Side-chain swaps in a minibinder against a DUF1667 protein

The surface the binder covers is a stretch of beta strands and a neighboring helical patch, largely nonpolar, with charged side chains scattered across it and the adjoining loops. It belongs to the DUF1667 domain-containing protein of a Candidatus Bathyarchaeota archaeon. None of these binders has been made or tested, so every structure and outcome is a prediction.

Target sequence: MKASEKPHTRTLKLTCIACPLGCKIKLLVKDSEVLSIEGNRCPRGAVFAQSEINPRRTLITVLKVNGGDLPVVSVKTSKPIPKDLIPKAMKDLSKVIVEAPVRAGDTIVKNLLGLEVDVVATRDVEKI

Starting binder, 87 residues: DRRKRRLIRELARVVAEVFAELSDLSARQIRRVERRLGGARSRREVRRAVRAGRRVVRRDVPDDDAAMEMMHALSVFESIALDVVDQ

Predicted starting complex, target first:
């Protein structure tokens, strides 16, 4: 008997490398969310599987600055964000123009993509 | 033209900071890219320095998203540096 499938749920299979056992792990995933993990023989396998599905990374890019002694400023996310959202974040950030002065640590964008993560300047740019 | 040279060096430093944060490139590799970008004084030198930086990214940065961000930083550098040297 097969029930109707939800369109965004899928099964993934991984070979765990967290320990020498090499467990074959089966994941049920919805929109990058791990709903269940099967086949791991120790807690390290579950941790491995979670990180393989939802890797997170600090985004770093440069934004245009108006009125500054440098026409750009480097920025980063205040904490790592889902890696697969980085292209969308880069696209949204490419539209942002910052007015000088800028101080390292200044919040440039609050709550990027609704992730409760800010984009902050990583260097000073003086006003001219 | 001390101001133009300083601007190009500062832009190169911004690229180097991006490279250092996003990759496992060695400090020596990053410094070499930075020095070549920052030392560019003509359109040809800018293009050659940027091409060399892109080659490093393509060869030695396997993470596609990091590479995209690093390529973006190089493109921003190139656009501004070409304007600066044309003046």
């Amino acid at each position: 008997m097969k029930a109707s499938e939800k369109p965004h749920t899928r099964t993934l299979k991984l070979t765990c490398i967290a320990c020498p056992l090499g467990c074959k792990i089966k994941l049920l995933v919805k929109d990058s969310e791990v709903l269940s993990i099967e086949g791991n023989r120790c807690p390290r396998g579950a941790v491995f599987a979670q990180s393989e599905i939802n890797p997170r990374r600090t985004l770093i890019t440069v934004l245009k600055v108006n009125g500054g002694d440098l026409p750009v400023v480097s920025v980063k996310t205040s904490k790592p964000i889902p890696k697969d959202l980085i292209p969308k974040a880069m696209k949204d950030l490419s539209k942002v123009i910052v007015e000088a002065p800028v101080r390292a640590g200044d919040t440039i964008v609050k709550n990027l993509l609704g992730l409760e993560v800010d984009v902050v300047a990583t260097r000073d740019v003086e006003k001219i | 033209d001390r101001r133009k040279r300083r601007l190009i060096r500062e832009l190169a430093r911004v690229v180097a900071e991006v490279f250092a944060e996003l990759s496992d490139l060695s400090a020596r590799q990053i410094r070499r890219v930075e020095r070549r970008l920052g030392g560019a004084r003509s359109r040809r030198e800018v293009r050659r320095a940027v091409r060399a930086g892109r080659r490093v990214v393509r060869r030695d940065v396997p993470d596609d998203d990091a590479a995209m961000e690093m390529m973006h930083a190089l493109s921003v550098f190139e656009s501004i540096a070409l304007d600066v040297v044309d003046q």

The binder's first helix lies against target Ile60, Leu70, Pro71 and Arg123, while its fourth reaches from target Lys83, Ile86 and Met90 to Val62 and Pro71. Each trial makes one or two swaps in the incumbent, the best binder so far, and is judged against it.

What does Asp65Gln do in the fourth helix? The swap is predicted to be neutral. The aspartate rests against target Lys83, and glutamine does the same. An acid beside a lysine might look essential, but an uncharged amide serves about as well here, suggesting that the charge adds little in this design. Asp65 stays.

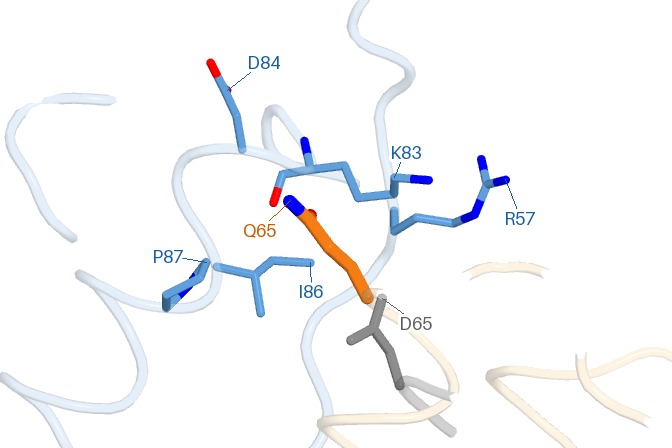
Asp65Gln near target Arg57, Lys83 and Ile86, with the old side chain in gray, the new one in orange and target residues in blue. Only one of the repeated predictions is pictured each time, with dashes for its possible hydrogen bonds; only those that persist from model to model count as bonds in the text.

How does Leu22Met fare in the first helix? No real change in stability is predicted. Leucine touches target Ile60, and the longer, more flexible methionine reaches Leu59 too. Binder Glu17 also gains a hydrogen bond to target Ser74, and binder Val18 settles against target Ile60. These added contacts bring no evident advantage, and the incumbent stands.

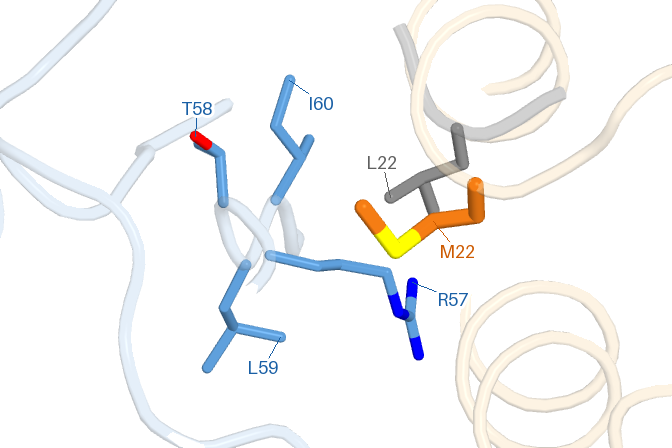
Leu22Met beside target Leu59 and Ile60.

What follows from reversing a charge in the fourth helix with Glu69Arg? This is predicted to destabilize the complex. Glutamate lies among target Leu59, Ile86 and Met90 and hydrogen-bonds to the backbone of Ile60. The arginine variant cannot be placed reliably, so its contacts are unknown. A longer, positive side chain may be unwelcome on a nonpolar patch near target Arg57. The swap is dropped.

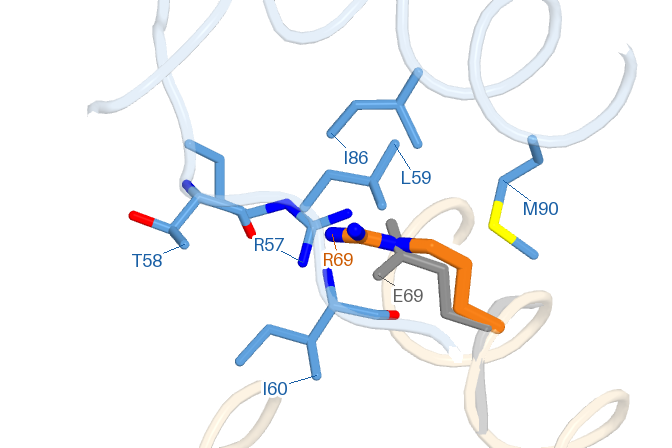
Glu69Arg laid onto the earlier design's pose, with target Arg57, Leu59, Ile60, Ile86 and Met90.

What about Val14Leu, in the first helix? It is predicted to be neutral. Both side chains lean on target Arg123, so the extra carbon finds no new partner, although binder Glu10 now meets target Leu70. The site appears to accept either aliphatic residue, and valine is retained.

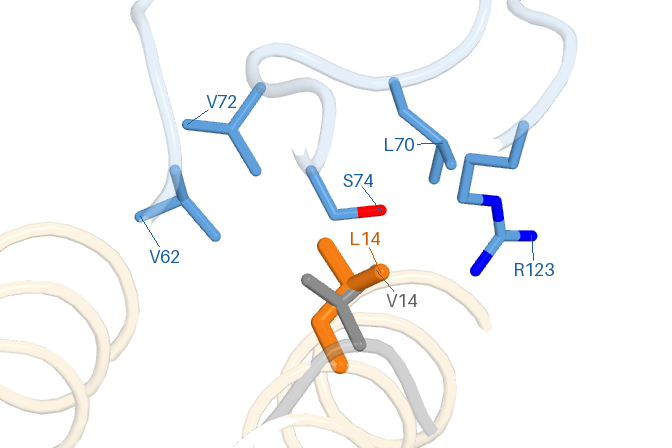
Val14Leu with target Leu70, Val72 and Arg123.

What happens when Leu11Ala and Val18Leu shift bulk along the first helix? Together they are predicted to be beneficial. Binder Leu11 sits against target Leu70 and Pro71, whereas alanine only grazes Pro71 and Val72. At binder position 18, valine hardly reaches target Ile60 and Val62, but leucine fits against Ile60 and Thr61. Elsewhere, binder Glu10 meets target Leu70, binder Asp65 meets target Arg57, and binder Ser79 hydrogen-bonds to target Lys64, while binder Glu69 loses its backbone hydrogen bond.

Better coverage of the strand by the new leucine is a plausible cause, though neither swap is tried alone. Both pass into the new incumbent.

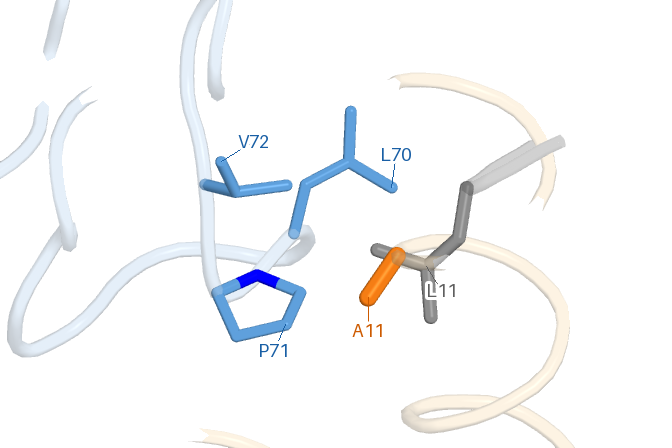
Leu11Ala next to target Leu70, Pro71 and Val72.

How does the complex respond to Ser79Glu in the fourth helix? Its predicted stability is about the same. Serine's hydrogen bond to target Lys64 gives way to a glancing contact, with no salt bridge despite the opposite charges. That hydrogen bond therefore seems dispensable, but nothing is gained and serine remains.

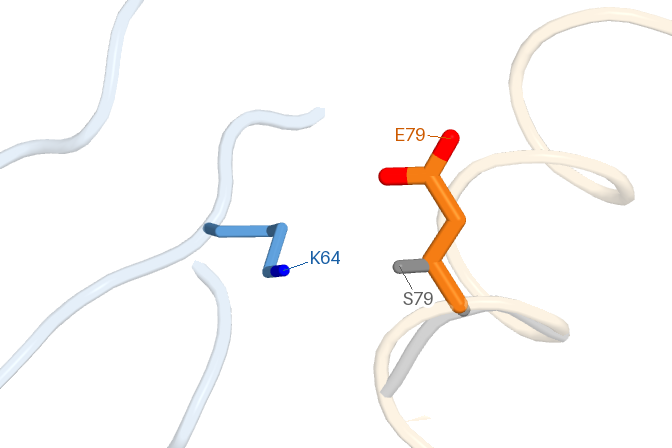
Ser79Glu beside target Lys64.

What does an aromatic ring do in the first helix, as in Leu18Tyr? The swap is predicted to be strongly deleterious. Leucine nestles against target Ile60 and Thr61, while the tyrosine variant has no dependable bound arrangement. The rigid ring and its hydroxyl probably need more room than exists between helix and strand. The incumbent keeps Leu18.

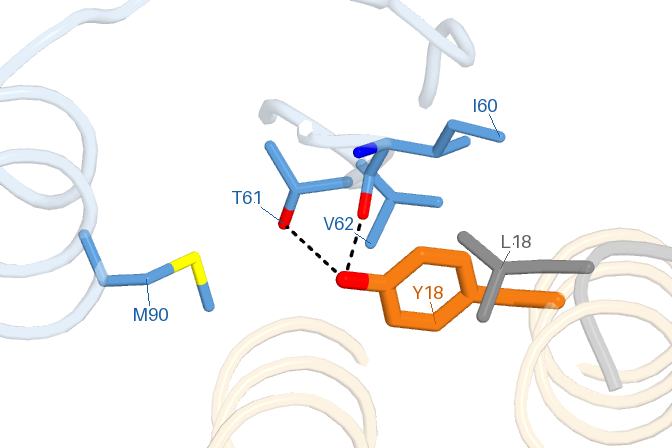
Leu18Tyr with target Ile60, Thr61, Val62 and Met90.

How do Glu10Tyr and Val14His, a turn apart in the first helix, fare together? The pair is predicted to destabilize the complex. Tyrosine keeps glutamate's contact with target Leu70 and adds Val72. Histidine keeps valine's contacts with target Val72 and Arg123 and adds Val62, whose backbone also gains a hydrogen bond from binder His72.

The contacts alone do not explain the result. Removing an acid near target Arg123 or partly burying a polar imidazole could be costly, but the two cannot be separated, and neither swap is kept.

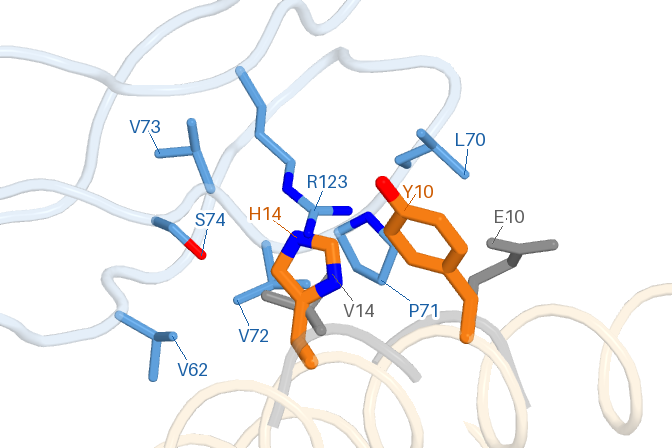
Glu10Tyr and Val14His among target Val62, Leu70, Val72 and Arg123.

What is the effect of Ser79Tyr in the fourth helix? A large destabilization is predicted. Serine hydrogen-bonds to target Lys64, and with tyrosine the binder's placement becomes uncertain. Since glutamate gives up the same bond without a predicted penalty, the bulk of the ring is the likelier problem. Ser79 stays.

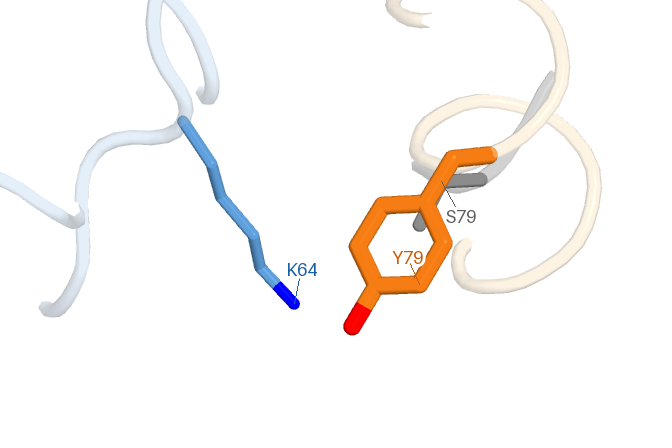
Ser79Tyr next to target Lys64.

What comes of turning a first-helix acid into its amide with Glu17Gln? It is predicted to be deleterious. Glutamate's salt bridge to target Arg123 becomes a hydrogen bond, and binder Ser79 loses its bond to target Lys64. Because glutamine has nearly the same size and shape, the comparison points to the negative charge as the useful feature. The incumbent is unchanged.

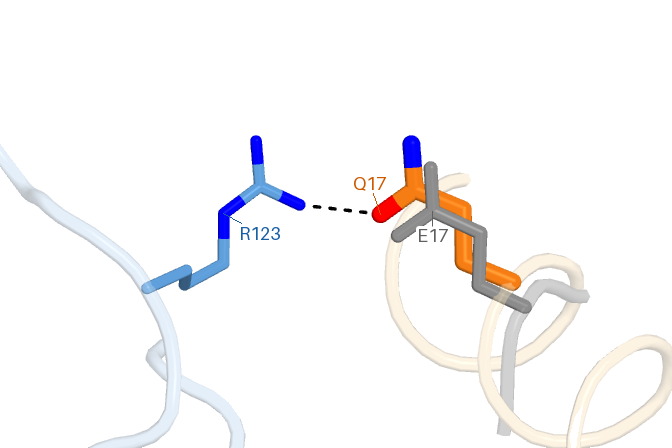
Glu17Gln with target Arg123.

What if Leu18Ser in the first helix is combined with Ala73Leu in the fourth? The combination is predicted to destabilize the complex severely. In the incumbent, Leu18 covers target Ile60 and Thr61, and binder Ala73 just brushes target Val62. The variant yields no trustworthy arrangement to compare. Serine may leave the strand poorly covered, the new leucine may crowd it, or both. The pair is set aside.

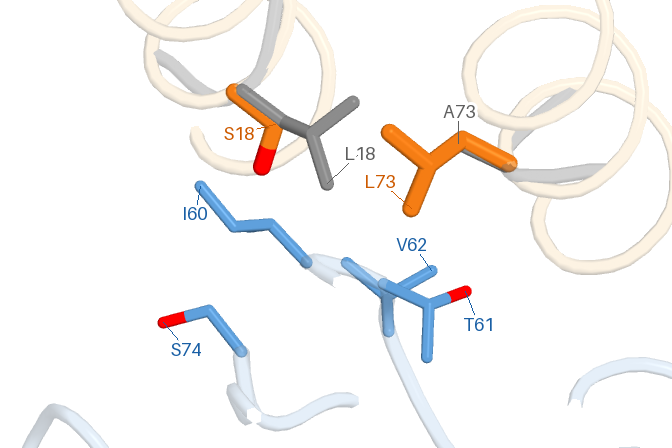
Leu18Ser and Ala73Leu laid onto the earlier design's pose, with target Ile60, Thr61 and Val62.

Where does Ile80Ala, in the fourth helix, leave the design? It is predicted to be strongly beneficial. Isoleucine contacts target Lys64, Pro71 and Val72, and alanine retains only Pro71. Elsewhere, however, binder Ala11 closes on target Pro71, binder His72 hydrogen-bonds to target Thr61, and binder Val76 reaches target Leu63, although binder Asp65 leaves target Arg57.

One reading is that the branched isoleucine props the surfaces apart, and a methyl group lets both helices settle. The variant becomes the incumbent.

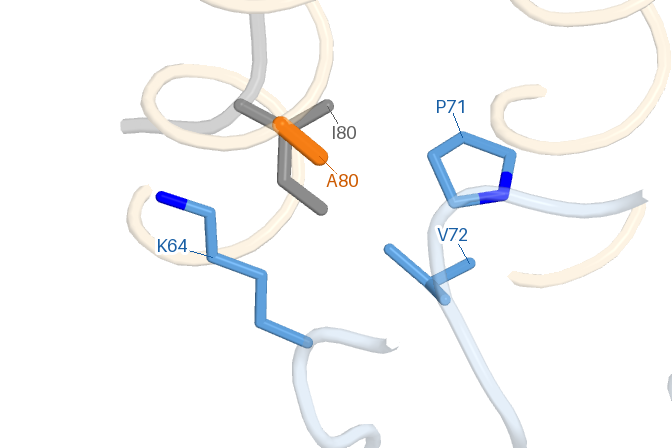
Ile80Ala against target Lys64, Pro71 and Val72.

What do Arg6Tyr and Leu18Met do to the design from the first helix? They are predicted to be deleterious as a pair. Arginine has no lasting contact with the target, and tyrosine only skims target Asp69. Methionine keeps leucine's partners, target Ile60 and Thr61, and adds Val62, which binder Val14 now touches as well. Nothing in these contacts accounts for the decline. Ordering a flexible methionine might carry a cost, but so might replacing the arginine. Neither swap is carried forward.

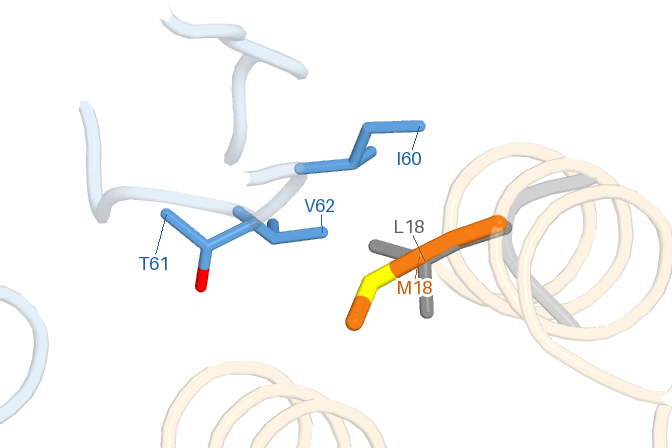
Leu18Met beside target Ile60, Thr61 and Val62.

How does Glu69Met play out in the fourth helix? It is predicted to stabilize the complex greatly. In the incumbent, glutamate rests only on target Met90 and lacks its original backbone hydrogen bond. Methionine instead lies against target Arg57, Leu59, Ile60 and Ile86. Binder Asp63 gains a salt bridge to target Arg57, and binder Asp65 shifts its packing from target Lys83 to Arg57 and Ile86, while binder Glu10 loses a salt bridge to target Arg123.

Methionine likely fills this mostly hydrophobic patch without the cost of stripping water from a charge, which also fits arginine's poor showing here. Met69 joins the incumbent.

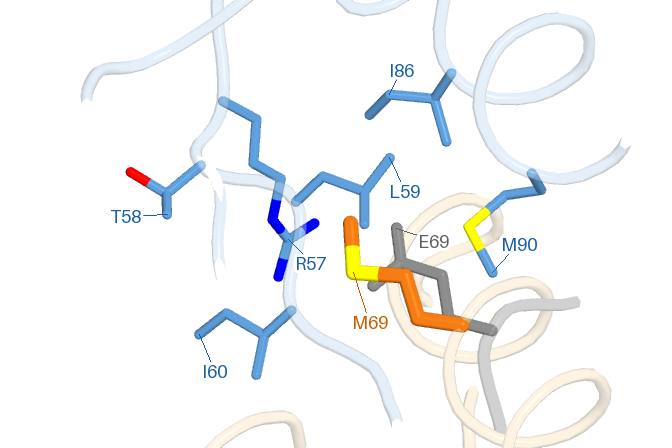
Glu69Met among target Arg57, Leu59, Ile60, Ile86 and Met90.

What results from shortening a first-helix acid with Glu21Asp? The prediction is a neutral one. Glutamate lies along target Ile60, and aspartate, one methylene shorter, makes no persistent contact. The loss seems unimportant, perhaps because binder Leu18 and Leu22 also cover that isoleucine. Glu21 is retained.

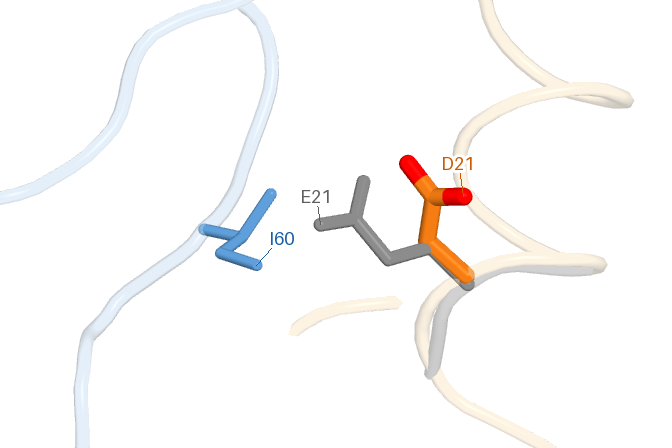
Glu21Asp near target Ile60.

How does Leu7Ala, early in the first helix, compare? It is predicted to leave stability about where it is. Leucine rests on target Pro71, which alanine scarcely reaches. Binder Met68 also parts from target Met90, and binder His72 from target Ser94. These contacts appear to contribute little on balance, and the incumbent keeps its leucine.

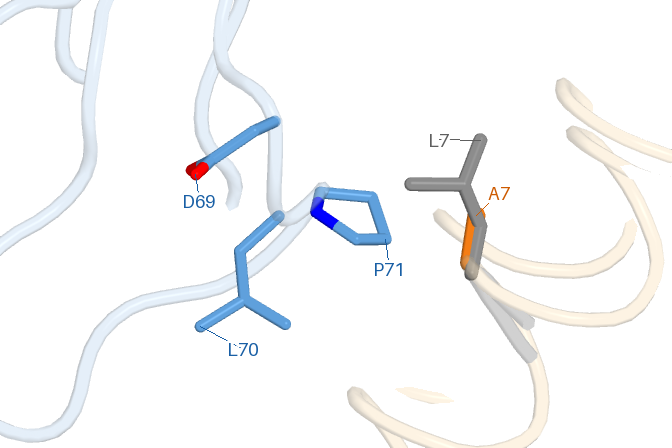
Leu7Ala with target Asp69, Leu70 and Pro71.

The best design overall carries Leu11Ala, Val18Leu, Glu69Met and Ile80Ala. It is predicted to form a far more stable complex than the starting binder, and its interface is modelled with confidence.

Final binder: DRRKRRLIREAARVVAELFAELSDLSARQIRRVERRLGGARSRREVRRAVRAGRRVVRRDVPDDDAAMMMMHALSVFESAALDVVDQ

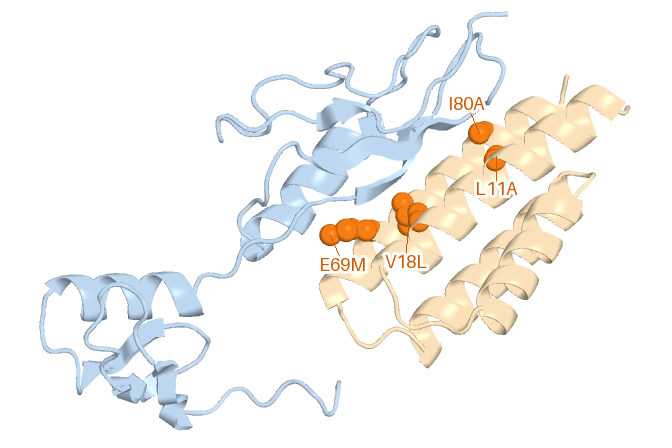
The whole final complex, with the target in pale blue, the binder in pale orange and side chains that differ from the start as orange spheres.

Against this target, the predictions favor nonpolar side chains sized to the space available. The clearest cases are methionine at binder position 69, against target Leu59, Ile60 and Ile86, and a small alanine at binder position 80, over target Pro71. Leucine is the preferred residue among those tried at binder position 18, facing target Ile60 and Thr61, though its gain comes jointly with Ala11. Among the charges, the predictions favor an acid at binder position 17, paired with target Arg123. Binder Met68, His72 and Val76 add to the modelled interface and binder Asp83 pairs with target Lys64, but no trial varies them.

Binder positions 7, 14, 21, 22 and 65 each tolerate the modest single swap tried there. The predictions disfavor tyrosine at binder positions 18 and 79, arginine at 69 and loss of the charge at 17, as well as the pairs Glu10Tyr with Val14His, Leu18Ser with Ala73Leu, and Arg6Tyr with Leu18Met. Extra contacts alone are a poor guide on this surface, where the favored side chains appear to be those that let both helices sit close to the strands.